The starting design is a 93-residue helical minibinder set against archaeal ribonuclease P protein component 1.

Target: MSDEIHMPWLARSITVLESSDPTLVGLSGTILNETRRTIHVQTGEGEVRLAKNVITFTIDSGDSIDGSTVTQRPEDRINRRYRRD

Starting design: SEEEEYERQFENVFLQMESFLYMLEEYLRMEKYRRRLEKVMSEKEAKKVTRRMERIKNSSLSPKEKLRRLEALYREKIPKFARIMEVIREIDQ

Folding the sequences together gives this model.
Amino acid sequence: MSDEIHMPWLARSITVLESSDPTLVGLSGTILNETRRTIHVQTGEGEVRLAKNVITFTIDSGDSIDGSTVTQRPEDRINRRYRRD
Amino acid sequence: SEEEEYERQFENVFLQMESFLYMLEEYLRMEKYRRRLEKVMSEKEAKKVTRRMERIKNSSLSPKEKLRRLEALYREKIPKFARIMEVIREIDQ
């Protein structure tokens, strides 16, 4: 199991695999920001704000992530080994 | 309040950028990655970005202006950050 869910996501690529909102399936882009409940993505068509709990996605070419399992603030999700505090 | 919300957003963006730069510095200490990664962003450049972030944090600007400046900085650096991730991935293949 990769450690993607404990690493910073800023500037990494996201691809949405599944969603309860079918318009999001296949959406991809560069992660601009993350909050407890959202991921902000720069796509070719503009910036979109994705709710974590309605998507299953990948970071780069990594394993599938169920967004509902990572509804945490980045400070709680990112392992302390990847932070200076 | 609106001010508290800007402060919270600032802290969130700051944490994410700081974590990215910390990760980069760890990779730069590894011989496998150093030669290629330092061409994209050296340790000196990473520390310079960190100092710019800290200068914004410690300024007397309003929370809204601090957030605006920090977001401008990260948008300026996103192409290099993305390139860093590409290089790491290429080496790991």

Binder helix 1 supplies most of the interface. Its N12 and Q16 hydrogen-bond to the backbone of target E34, M17 rests on target L10, and Y22 lies along the target's Y82–R84 loop. From helix 4, Y74 meets target L32 and R75 forms a salt bridge with target E47. All structures and outcomes here are computed predictions, not measurements. Each round tests a substitution in the best binder so far, called the template.

Is a colleague right to expect that the E18P variant binds more poorly than the template?

Prediction: Yes, modelled binding is weaker. Binder E18 only grazes target R84, but with proline no reliable binding arrangement emerges. Proline lacks a backbone amide hydrogen and probably disturbs helix 1.

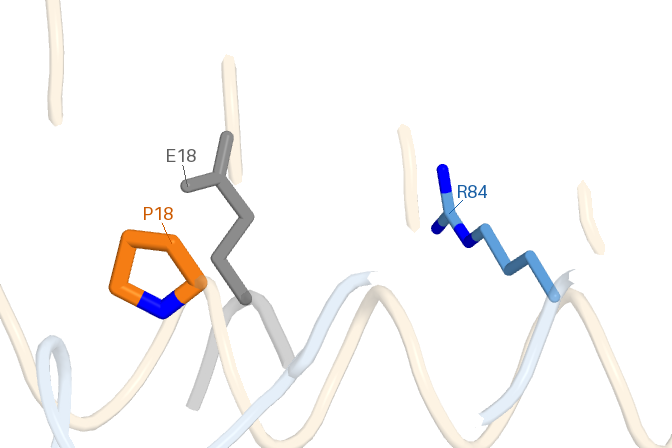
E18P near target R84, with the old side chain gray, the new one orange and the target blue. In every panel, a dashed line is a polar contact in that particular model; the text goes by what most predictions agree on, which may be fewer bonds.

Does R89S reduce the binder's predicted hold on the target?

Prediction: Yes, the hold is reduced. Binder R89, on helix 4, just brushes target D60 and S61, and the serine variant cannot be placed with confidence. Such faint contacts do not explain the loss.

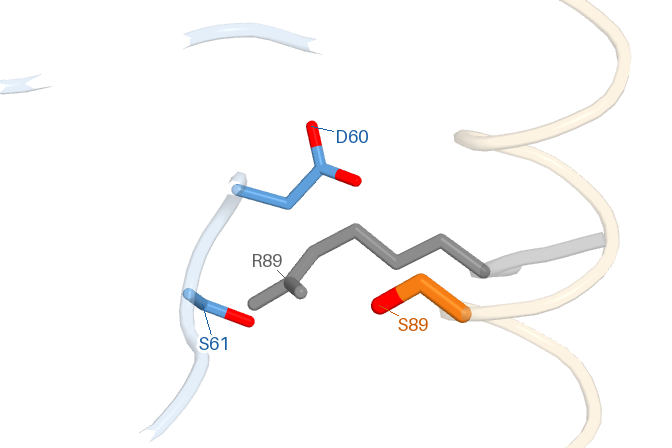
R89S beside target D60 and S61.

Will the target be bound less tightly after S19R?

Prediction: Yes, far less tightly in the model. The small S19 of binder helix 1 sits against target P8, while arginine leaves the binder's placement uncertain. Its long, positive side chain may be crowded here and repelled by nearby target arginines.

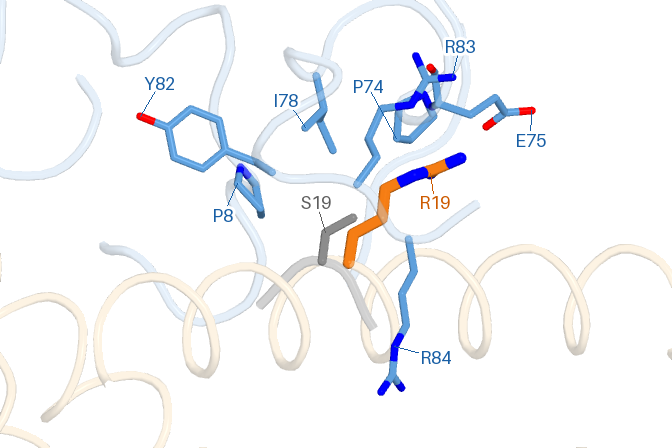
S19R among target P8, I78, Y82, R83 and R84.

Is E18D best classed as a stronger binder, a weaker binder or no change?

Prediction: A far stronger computed binder, which becomes the template. Where binder E18 hardly reached target R84, D18 lies against it and forms a salt bridge. The shorter acid may position its charge better in this design.

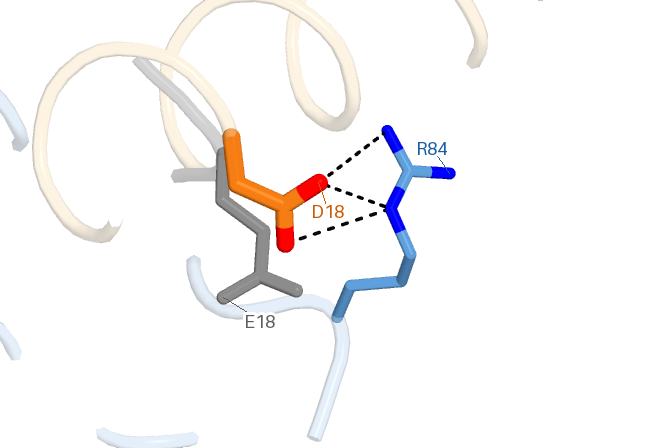
E18D next to target R84.

What effect does Y22L have on affinity?

Prediction: Expected affinity increases, and Y22L is carried forward. Leucine touches target Y82, R83 and R84, as tyrosine did. Binder S19 gains contact with target I78 and Y82, including a hydrogen bond to the Y82 backbone, while binder L15 loses target R83 and binder E25 loses its salt bridge to target R84. The smaller side chain may let the loop settle against helix 1.

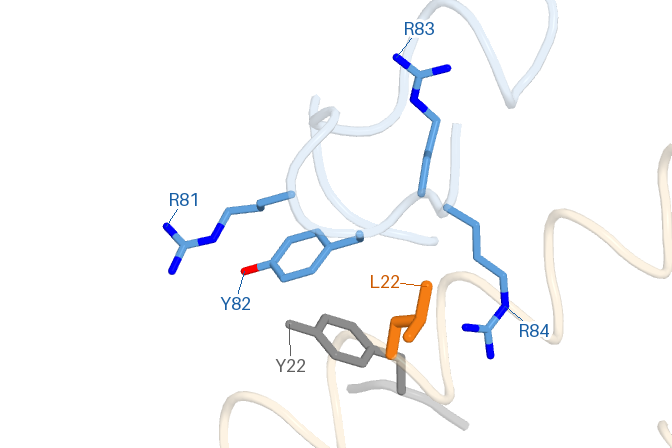
Y22L along target R81, Y82, R83 and R84.

Is it true that the V13L variant binds more poorly than the template?

Prediction: No, it is predicted to bind far more strongly, and V13L joins the template. Binder V13 only skims target N33, whereas L13 reaches target L10. The longer side chain plausibly extends the hydrophobic patch that binder M17 already forms there.

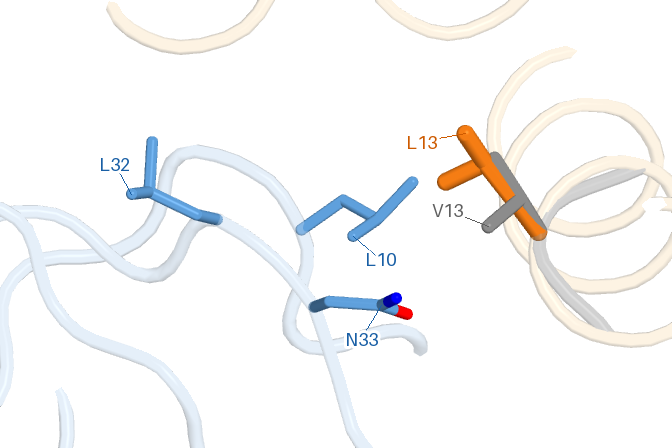
V13L with target L10, L32 and N33.

Does restoring tyrosine with L22Y loosen the binder's hold?

Prediction: No, the modelled hold is about the same, so L22 stays. Both residues contact target Y82, R83 and R84. Binder E25 regains its salt bridge to target R84, while binder S19 loses target Y82. Leucine's earlier advantage seems to depend on the surrounding design.

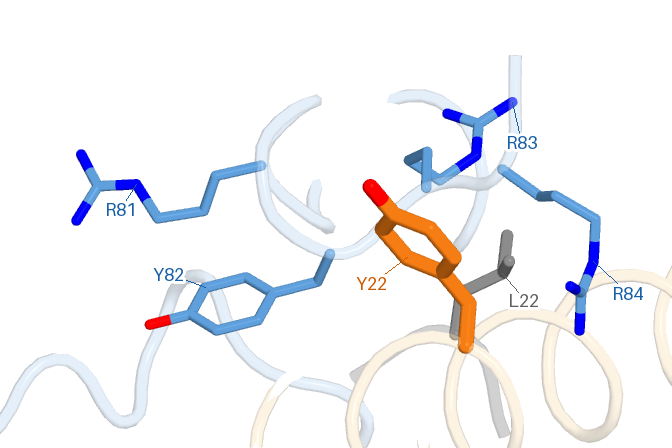
L22Y along target R81, Y82, R83 and R84.

Will M23R leave the target less tightly bound?

Prediction: Yes, computed binding is far weaker. Binder M23 nestles against target M7, P8 and Y82, while arginine keeps only glancing contact with M7 and Y82. Binder L13 also loses target L10, and binder R8 comes near the like-charged target R73. A charged group probably suits the largely nonpolar patch poorly.

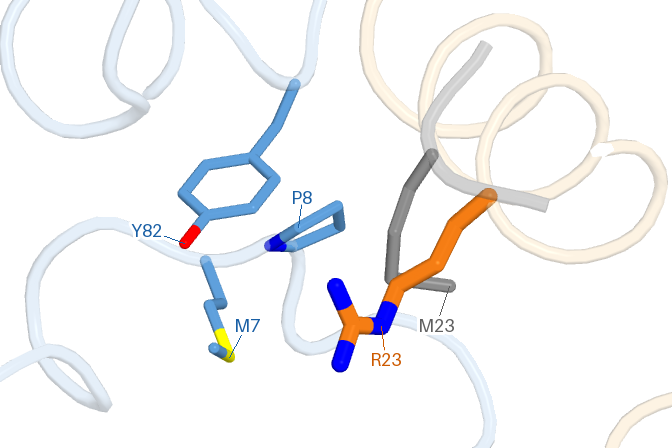
M23R facing target M7, P8 and Y82.

Where does D18E belong: stronger binder, weaker binder or no change?

Prediction: No appreciable change is expected, and D18 remains. Glutamate now keeps both the packing and the salt bridge with target R84, which also pairs with binder E54. In this template either acid appears able to reach the arginine.

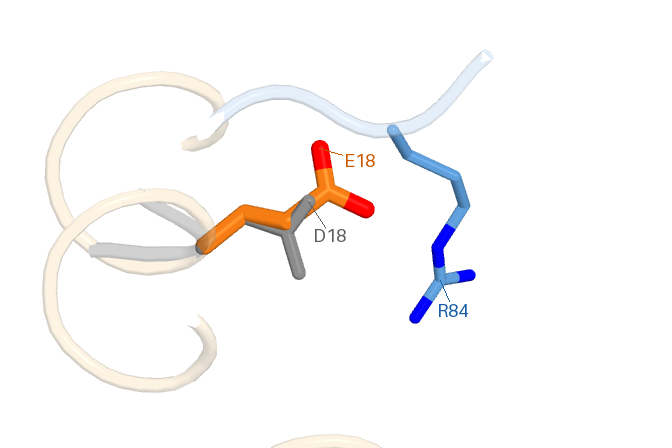
D18E next to target R84.

How does R89A affect affinity?

Prediction: There is no discernible effect on computed affinity, and the template stands. Binder R89 now forms a salt bridge with target D60 but also sits near the positive target R12. Alanine makes no lasting contact, so losing an attraction and a repulsion together may even out. The contacts do not explain why serine fared worse in the starting design.

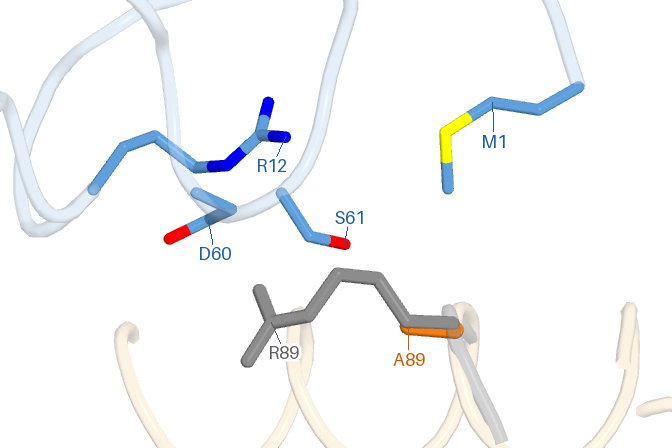
R89A with target M1, R12, D60 and S61.

A colleague suspects that L15F weakens binding. Is that so?

Prediction: No, predicted binding is comparable, and L15 is kept. Binder L15 leans on target P74 and E75. Phenylalanine retains both and adds target R83, without evident benefit.

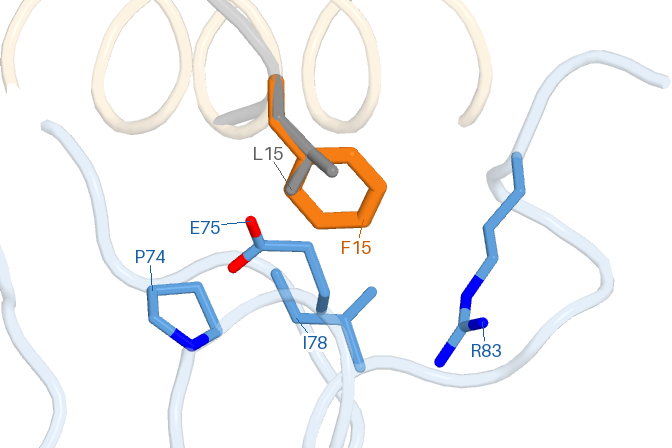
L15F near target P74, E75, I78 and R83.

Does S19Q lessen the binder's grip on the target?

Prediction: Yes, the modelled grip is greatly reduced. Serine touches target I78 and Y82 and hydrogen-bonds to the Y82 backbone, whereas glutamine keeps only I78. Binder Q16 also loses its hydrogen bond to target E34, and binder L15 and D18 lose packing. Together with S19R, this suggests little room for a long side chain.

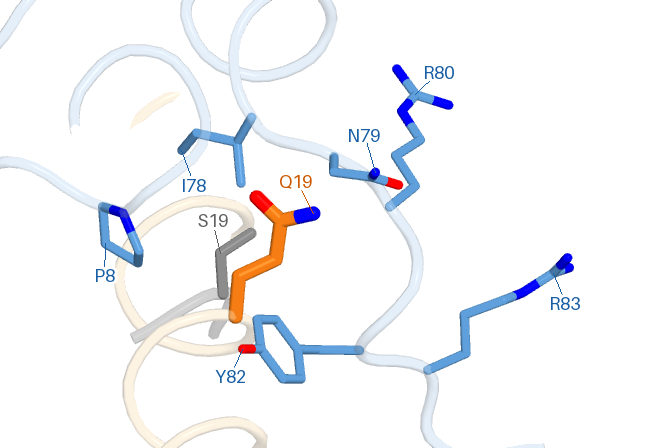
S19Q among target P8, I78, Y82 and R83.

Will the target be held less tightly after L15H?

Prediction: No, about equally tightly in the model, so the template is unchanged. Histidine keeps leucine's contact with target E75 but gives up target P74. As with phenylalanine, binder position 15 appears tolerant.

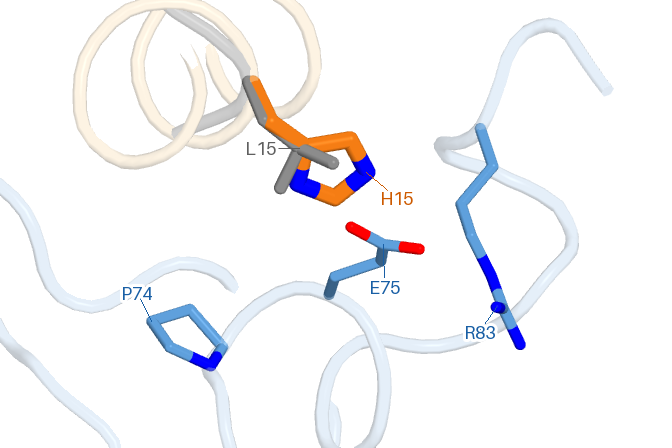
L15H near target P74, E75 and R83.

Does T50Q make a stronger binder, a weaker one or neither?

Prediction: Neither, as computed, and T50 stays. On binder helix 3, threonine and the longer glutamine both merely brush target R84.

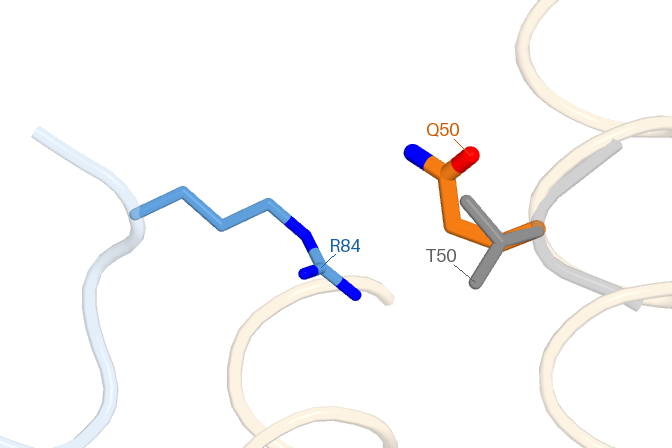
T50Q beside target R84.

What does T50I do to affinity?

Prediction: Expected affinity is essentially unchanged, and T50 again stays. Nonpolar isoleucine grazes target R84 just as threonine does, suggesting that this position is too peripheral for its polarity to matter.

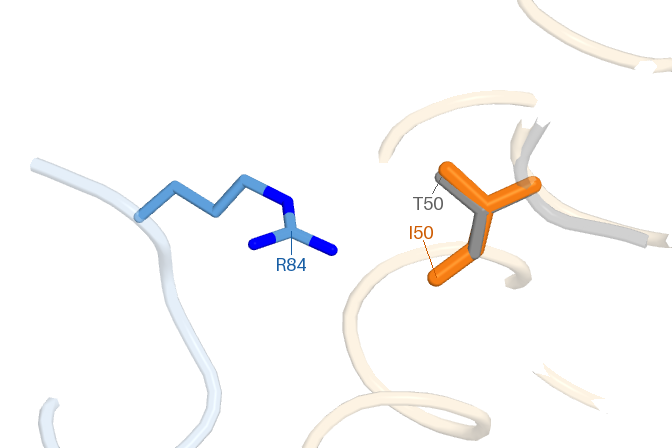
T50I beside target R84.

Would a colleague be right that L22V binds more poorly than the template?

Prediction: No, modelled binding is comparable, and L22 is retained. Valine keeps target Y82 and R84 but loses R83, which binder L15 picks up. Binder E25 pairs with target R84 again, while binder M23 loses target M7. These shifts may offset one another.

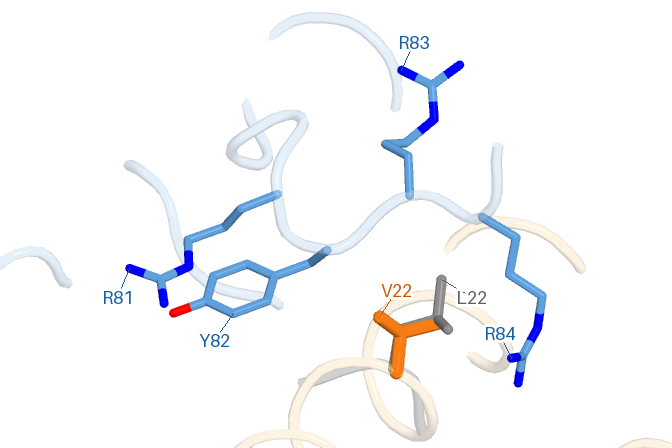
L22V along target R81, Y82, R83 and R84.

Does F20W reduce how well the binder holds on?

Prediction: No, the predicted hold is unaffected, so F20 remains. Tryptophan preserves the contact with target P8 and adds packing and a backbone hydrogen bond at target L10. Binder L13 loses that same leucine, so one contact may simply replace another.

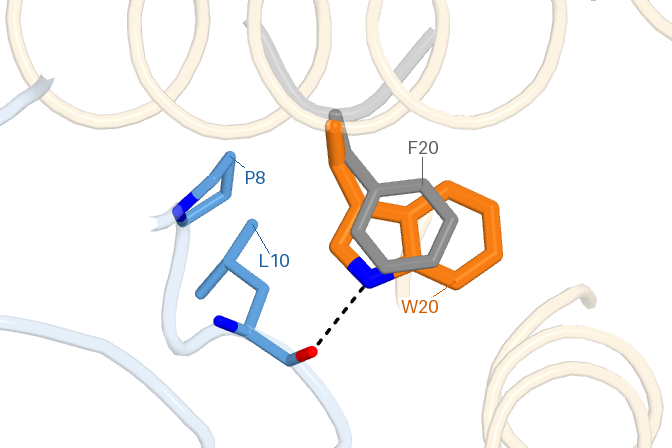
F20W against target P8 and L10.

Will binding be looser after E26Y?

Prediction: No, it is computed to be about as tight, and E26 is kept. Glutamate's salt bridge to target R81 gives way to a hydrogen bond and packing from tyrosine, and both touch target Y82. The two ways of engaging arginine seem roughly equivalent here.

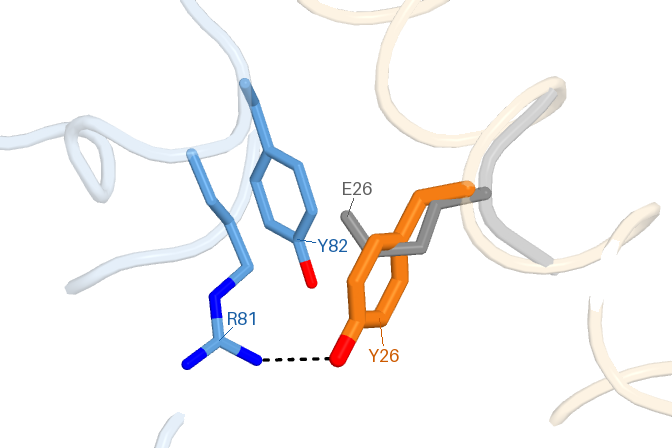
E26Y with target R81 and Y82.

Should Y74R be sorted as stronger, weaker or unchanged?

Prediction: Modelled binding is about unchanged, and the template stands. Binder Y74 contacts target L10 and L32 and hydrogen-bonds to the backbone of target A11 and I31. Arginine lies against target L32 and bonds to its backbone instead. Helix 1 loses some contact with target L10 and gains some with target N33, perhaps an even trade.

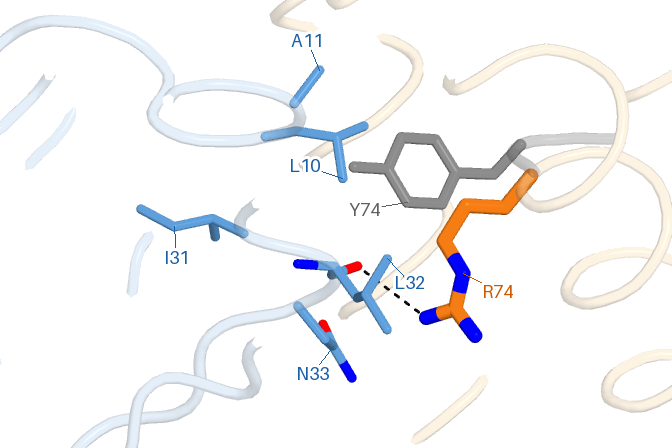
Y74R among target L10, A11, I31, L32 and N33.

The best design overall is E18D+Y22L+V13L, predicted to bind far better than the start and with a confidently modelled interface.

Final design: SEEEEYERQFENLFLQMDSFLLMLEEYLRMEKYRRRLEKVMSEKEAKKVTRRMERIKNSSLSPKEKLRRLEALYREKIPKFARIMEVIREIDQ

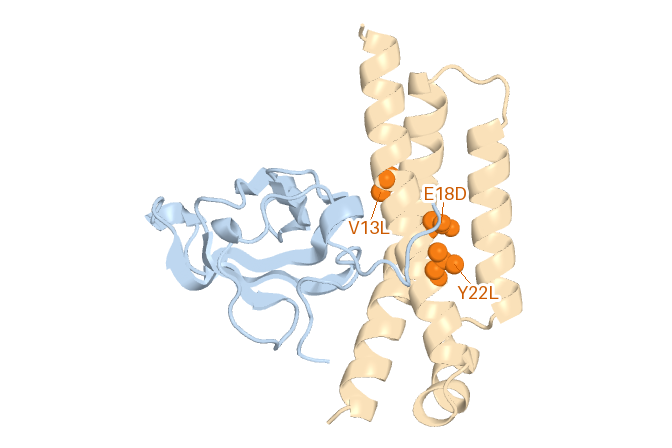
The final complex, with the target pale blue, the binder pale orange and the E18D+Y22L+V13L side chains as orange spheres.

The predictions favor an interface carried by binder helix 1, with support from Y74, R75 and M85 on helix 4. Nonpolar side chains suit the target's M7–L10 stretch: binder L13 and M17 on target L10, and binder F20 and M23 around target P8. Binder N12 and Q16 supply hydrogen bonds to the backbone of target E34, though neither was varied.

Along the target's arginine-rich R81–R84 loop, the predictions favor an acid at binder position 18 that reaches target R84, and a small serine at 19 that can bond to the backbone of target Y82. Leucine serves at 22, although tyrosine and valine do as well once L13 is present. Binder positions 15, 20, 26, 50 and 74 accept the alternatives tried, with no predicted gain.

The changes to avoid most are long side chains at binder position 19 and arginine in place of M23. Proline at 18 and serine at 89 also weaken predicted binding in the starting design.